User: The target is a TfoX N-terminal domain-containing protein: MDNVEIEEVFSSLGPVGIKRMFSGKGIYHQGVIIALYLFDELMLKADAQSAPAFSAAGARQWVYQREGKNPVAMPYWSVPEDAYDDPDEMAKWVRLAFEAGLRAETGKARPKGKTARASAKMRQKGPGEG
The starting design is a 63-residue minibinder: QSRSERRKEIFQRIFDKIEDEEDVKELFEELGDTDDAEFRAKLKAKSKDPAIDEDLDEFDELQ

The two are predicted to dock like this:
């Protein structure tokens, strides 16, 4: 998927920034990361609030698993396949991705303020959900 | 096996060479925020296995 195709997927949201990163591309709206493009697959940002909708639609969470270690569940889910043929469905999923990205940015307002008391408590995200 | 599936397998081998689970989590958090060259340098610095250099070369040949 090239950058023009990626921009089209997110067109209902408005302009996106696309940035090269290790193994793929990062997609940003209003300075907030909303998706990754890796291994020929678009992965949308999600969190505990939106993940049930992705799961119910048959999407797959990106999970890194290795022998003898706990899985690392990434806050990125595949686009439900139906969305590629239905612009109204795609609009819903990309909006959920942006909303999840906004919530994540609120939790990271000052990542460099390590001595901040609120940072130590507020940055305690719950365990990965799997 | 497709080119994407091969790249995914090599990606797995690269991250399997990072023994520290906290380092793996940190690297995944940085994936969208760190430029490619800097990220690669972190991968090499955190790996104890010099074969990671060969994995990165193989990964690049499948781009």
């Amino acid at each position: 998927m090239d950058n023009v195709e990626i921009e089209e997927v997110f067109s209902s949201l408005g302009p996106v920034g696309i940035k090269r990163m290790f193994s793929g591309k990062g997609i940003y709206h209003q300075g907030v990361i909303i998706a990754l493009y890796l291994f020929d697959e678009l992965m949308l940002k999600a969190d505990a609030q939106s993940a049930p909708a992705f799961s119910a639609a048959g999407a797959r969470q990106w999970v890194y698993q290795r022998e003898g270690k706990n899985p690392v569940a990434m806050p990125y889910w595949s686009v439900p396949e139906d969305a590629y043929d239905d612009p109204d469905e795609m609009a819903k999923w990309v909006r959920l991705a942006f909303e999840a990205g906004l919530r994540a940015e609120t939790g990271k307002a000052r990542p460099k303020g390590k001595t901040a008391r609120a940072s130590a408590k507020m940055r305690q995200k719950g365990p990965g959900e799997g | 096996q497709s080119r994407s599936e091969r790249r995914k397998e090599i990606f797995q081998r690269i991250f399997d060479k990072i023994e520290d689970e906290e380092d793996v989590k940190e690297l995944f958090e940085e994936l969208g925020d760190t430029d490619d060259a800097e990220f690669r340098a972190k991968l090499k610095a955190k790996s104890k296995d010099p074969a990671i250099d060969e994995d990165l070369d193989e990964f690049d040949e499948l781009q």
How does it sit?

Model: All structures and binding effects described here are computed, not measured. The binder's first helix lies along target F39 and reaches target Y64 and R66. Its second helix covers target W62, Y64, V72 and M74, while side chains from all four helices gather around target F22.

User: What does the mutant F28Y+F39M do? Binder F28 rests on target W62, Y64 and M74, and binder F39 on target F22.

Model: It is predicted to weaken binding. Both replacements keep those partners, but binder L31 loses target M21 and F22, and binder F15 loses its backbone hydrogen bond to target R66. Either mutation might disturb the neighboring packing.

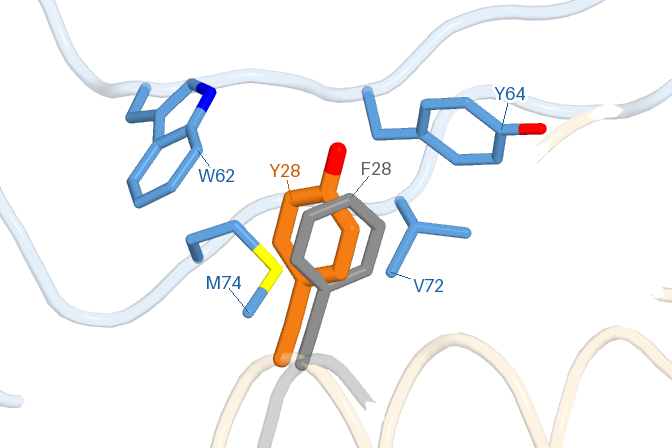
Binder F28Y near target W62, Y64 and M74, with the old side chain gray, the new one orange and target residues blue. Here and below, any dashes link polar atoms that lie close in one sampled model; a bond that most other predictions lack is treated as absent in the text.

User: And F15N+L43F? Binder F15 lies against target Y64, its backbone bonding to target Y64 and R66, and binder L43 touches target F22.

Model: This mutant ranks worse. Both side chains still meet their partners, but position 15 loses its backbone bonds and binder D16 stops bonding to target Y64. The phenyl ring may help hold this helix end in place.

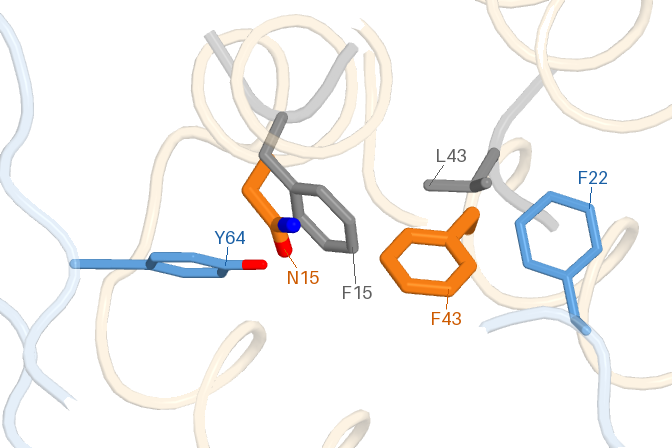
Binder F15N+L43F with target F22 and Y64.

User: In K25R+R40G, binder K25 starts against target V72 and binder R40 against target F22. What happens?

Model: Predicted affinity decreases. Binder R25 adds a hydrogen bond to the backbone of target A73, but G40 has no lasting target contact. Glycine removes packing and tends to destabilize helices, which could outweigh the added bond.

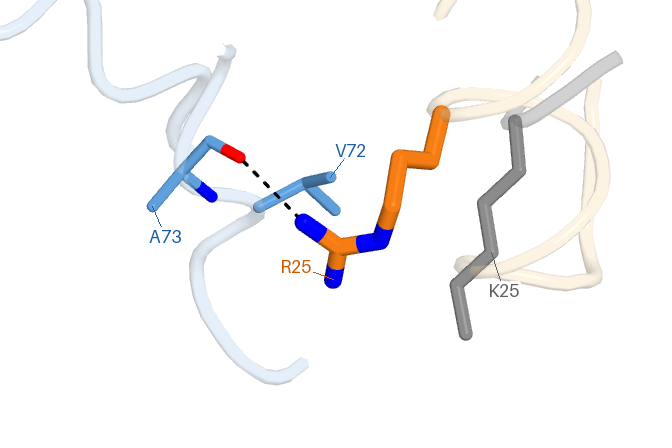
Binder K25R beside target V72 and A73.

User: What about K8L+F59W? Binder K8 touches target F39, and binder F59 touches target F22, S23 and F39.

Model: The calculation disfavors it. Those contacts survive, and binder W59 bonds to the backbone of target F22, but hydrogen bonds to target Y64, Q65 and N70 disappear. The larger ring may shift the binder at the expense of distant contacts.

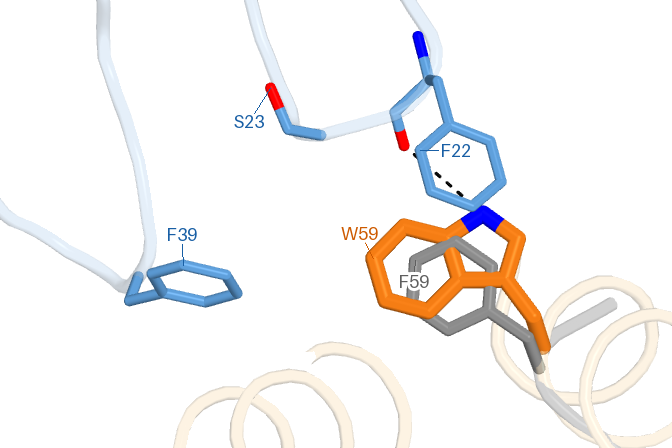
Binder F59W near target F22, S23 and F39, with the old binder laid onto the new pose.

User: How does F11V+Q12T fare? Binder F11 contacts target F22, S23, F39 and W62; binder Q12 contacts target Y64 and bonds to the backbone of target Q65.

Model: It is inferior by the score. Binder V11 reaches only target F22 and F39, and T12 merely grazes target Y64. Both are probably too short, and their branching suits a helix poorly.

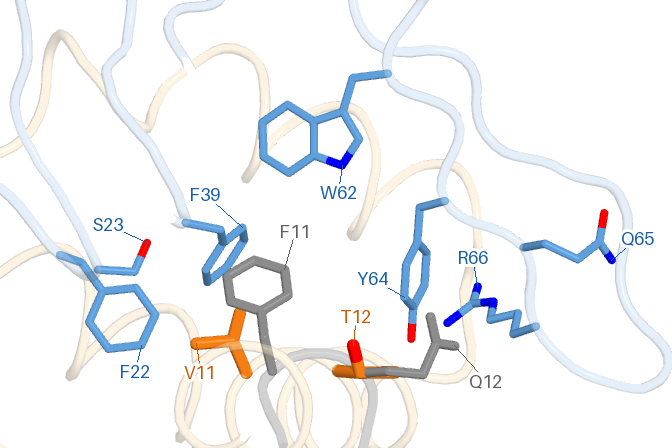
Binder F11V+Q12T with target F22, F39, W62, Y64 and Q65.

User: Take D16E+Q63H. Binder D16 bonds to target Y64 through side chain and backbone, while binder Q63 hardly meets target R20.

Model: The mutant ranks worse. Binder H63 stays marginal, and E16 loses both bonds, as binder F15 loses its own to target Y64. Glutamate keeps the charge, so aspartate's shorter reach may be what suits this spot.

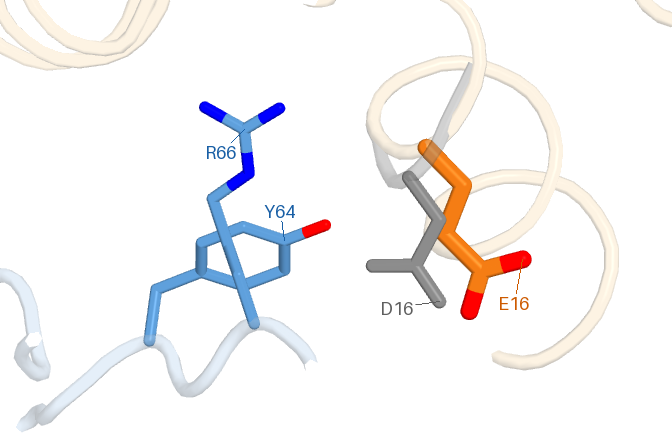
Binder D16E near target Y64 and R66.

User: And E19R+L43M? The backbone of binder E19 bonds to target R66, and binder L43 sits on target F22.

Model: Binding is predicted to weaken. Binder M43 keeps its partner, but R19 only brushes target R66, and binder E21 loses its bond to target N70. An added positive charge may sit badly near target R66 and K69.

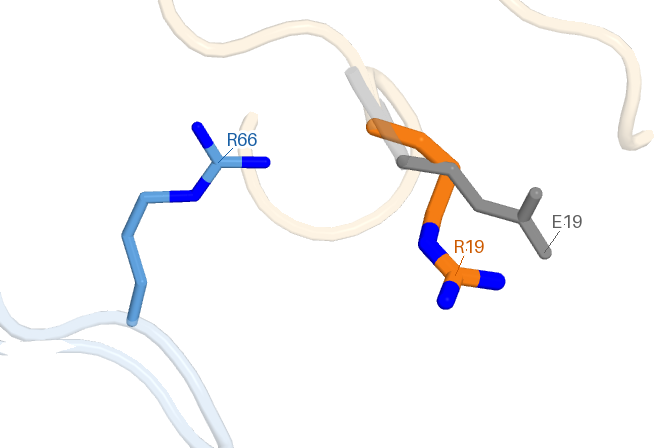
Binder E19R beside target R66.

User: What does S4M+F28L do? Binder S4 touches target F39 and hydrogen-bonds to target D40; binder F28 covers target W62, Y64 and M74.

Model: Predicted affinity is essentially unchanged, so the starting design remains the running best. Binder M4 keeps the packing without the bond, L28 keeps the ring's partners, and binder L31 gains target L38. Position 28 apparently need not be aromatic.

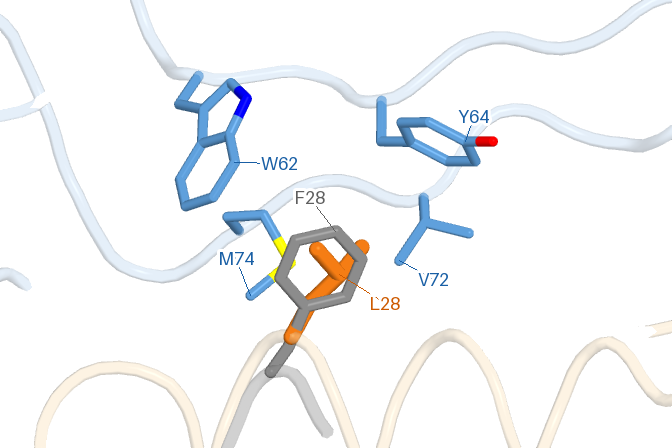
Binder F28L against target W62, Y64 and M74.

User: What about F28L+G32P? Binder F28 has those same partners, and the backbone of binder G32 bonds to target Y28.

Model: The calculation favors this mutant, and it becomes the running best. Binder P32 keeps the backbone bond and adds packing against target I33 and L36, while L28 retains its contacts. Proline plausibly covers a hydrophobic patch that glycine leaves bare, though it is never tested alone.

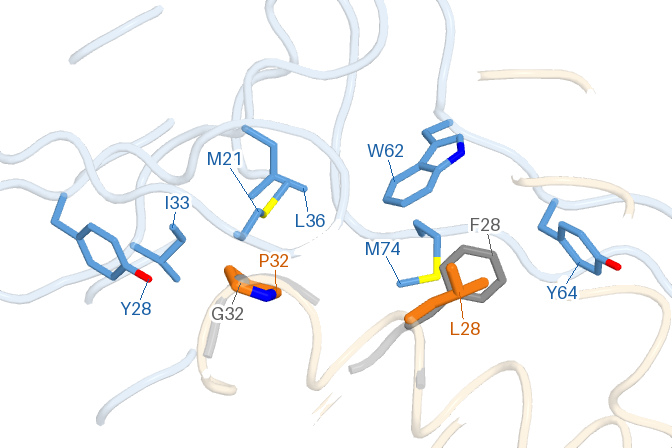
Binder F28L+G32P with target Y28, I33, L36, W62, Y64 and M74.

User: From there, what does R7E+L28E do? Binder R7 leans on target F39, and binder L28 on target W62, Y64 and M74.

Model: It is predicted to weaken binding. Binder E7 still touches target F39, but E28 loses target Y64. Placing a carboxylate among these largely nonpolar side chains probably costs it favorable contact with water.

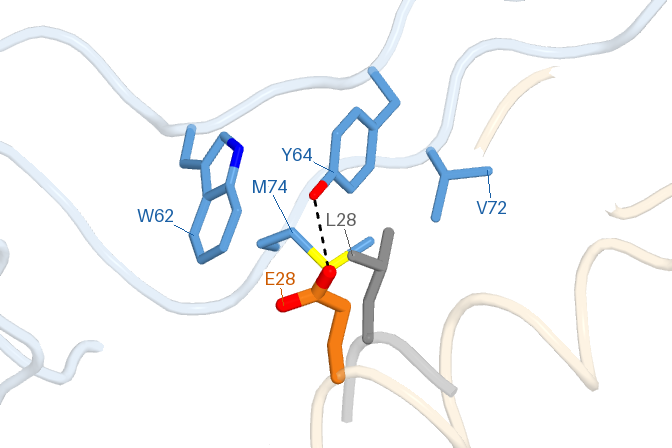
Binder L28E near target W62, Y64 and M74.

User: And F11R+E21K? Binder F11 sits among target F22, S23, F39 and W62; binder E21 touches target K69 and bonds to the backbone of target N70.

Model: This ranks far worse, and the modelled pose is too uncertain to assign contacts. One mutation puts charge into an aromatic cluster and the other puts lysine beside lysine, so either could be responsible.

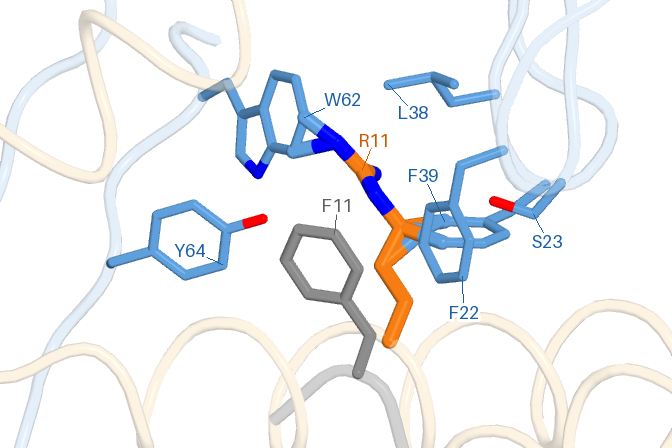
Binder F11R with target F22, S23, F39 and W62.

User: How about K8R+L43H, where binder K8 meets target F39 and binder L43 meets target F22?

Model: It is about level by the score, and neither mutation is kept. Binder R8 retains its partner. Binder H43 and R40 lose target F22, but binder T34 gains a backbone bond with it, perhaps compensating.

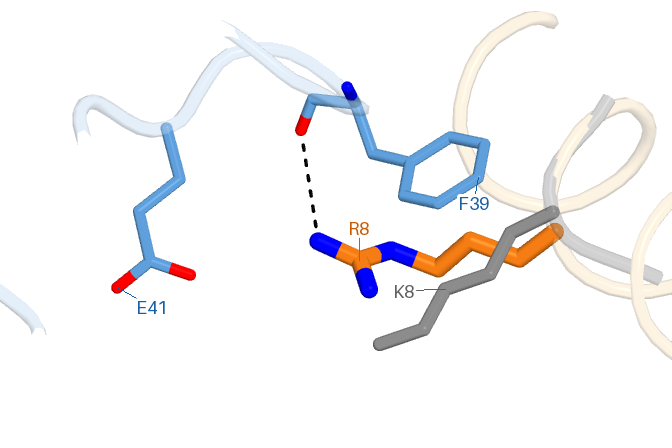
Binder K8R near target F39 and E41.

User: What happens with R7E+D33Y? Binder R7 touches target F39, and binder D33 forms a salt bridge with target K108.

Model: Predicted affinity increases, making this the running best. Binder E7 keeps its partner, Y33 trades the salt bridge for packing on target I33, and binder L31 gains target L38. The ring may extend the hydrophobic contact beside binder P32. R7E appears in both this mutant and the disfavored one, which points toward L28E as the earlier problem.

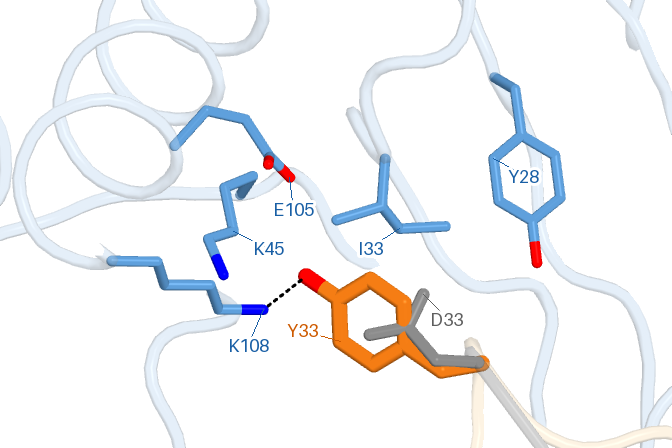
Binder D33Y near target Y28, I33, E105 and K108.

User: And K8R+L31M? Binder K8 lies on target F39, and binder L31 on target M21, F22 and L38.

Model: This mutant is superior by the score, so both mutations join the running best. Each keeps its partners. Binder F11 loses target F22, but hydrogen bonds appear from binder S4, E7 and D16 to target D40, S23 and R66, respectively. Flexible methionine may let the binder settle more closely, although K8R could contribute.

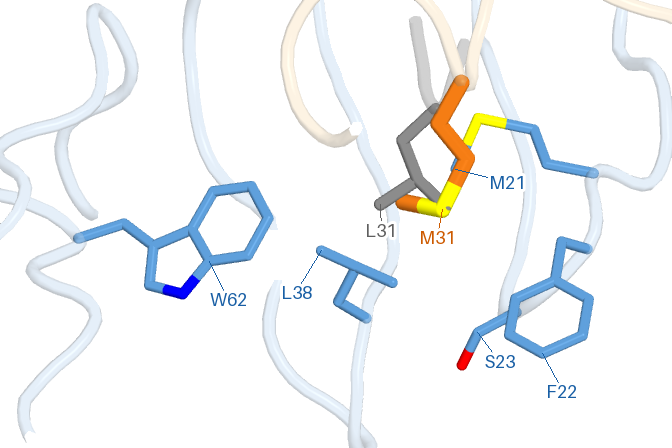
Binder L31M among target M21, F22 and L38.

User: What does E21I+R40H do? Binder E21 now touches target K69 and V72, and binder R40 touches target F22.

Model: It is disfavored by the calculation. Binder H40 keeps its partner, while I21 exchanges target K69 for Y64. Binder D16 gains a salt bridge with target R66, but the first helix loses bonds to target D40, S23 and Y64. Removing the acid near target K69 may matter, though the contacts leave the cause unclear.

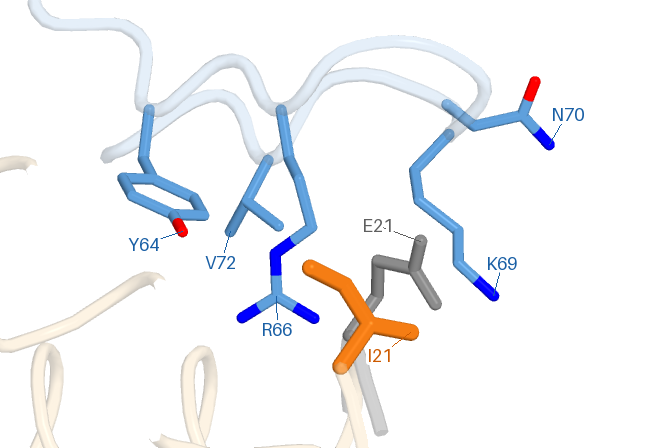
Binder E21I near target Y64, K69 and V72.

User: And F11M+L56V? Binder F11 contacts target S23, F39 and W62, and binder L56 contacts target F22.

Model: Predicted affinity decreases sharply. Binder M11 keeps the same partners, but V56 scarcely reaches target F22, and hydrogen bonds to target S23, Y64 and R66 vanish. Losing a rigid ring and shortening a leucine may together loosen the packing that positions the first helix.

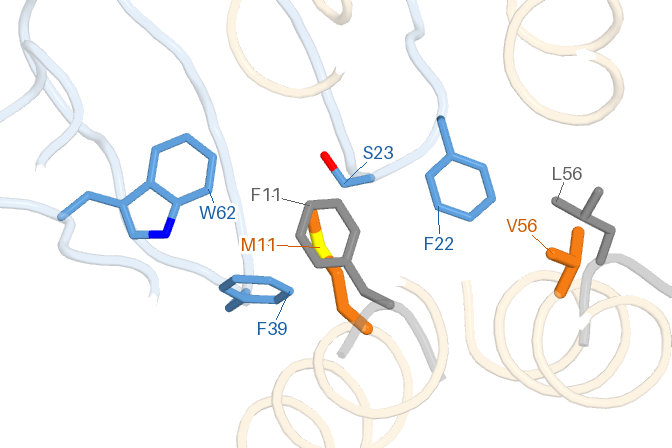
Binder F11M+L56V with target F22, S23, F39 and W62.

User: Which design is best overall, and what does this target want?

Model: The best carries R7E+K8R+F28L+L31M+G32P+D33Y and ranks far better than the start, with a confidently predicted interface: QSRSEREREIFQRIFDKIEDEEDVKELLEEMPYTDDAEFRAKLKAKSKDPAIDEDLDEFDELQ

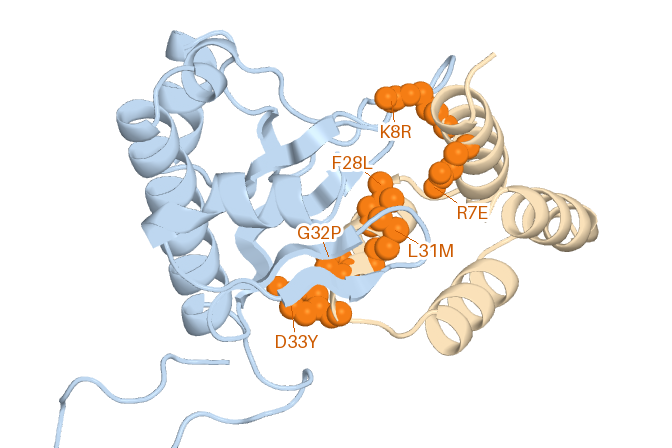
The final complex, with the target pale blue, the binder pale orange and side chains that differ from the start as orange spheres.

The predictions favor hydrophobic coverage of the target's exposed aromatics. Binder F11 fits against target F39 and W62, binder L28 against target W62, Y64 and M74, and binder M31, F39, L56 and F59 around target F22. Binder P32 and Y33 extend that coverage to target I33, with the tyrosine also hydrogen-bonding to target E105 and K108 in the final model.

Along the target's Y64 to K69 loop, they favor keeping binder Q12, F15, D16 and E19 with their hydrogen bonds, and an acid at binder position 21.

Since the mutations come in pairs, individual blame remains an inference. Still, the predictions argue against replacing binder F11, shrinking binder positions 40 or 56, burying charge at binder position 28, or adding positive charge beside target R66 and K69.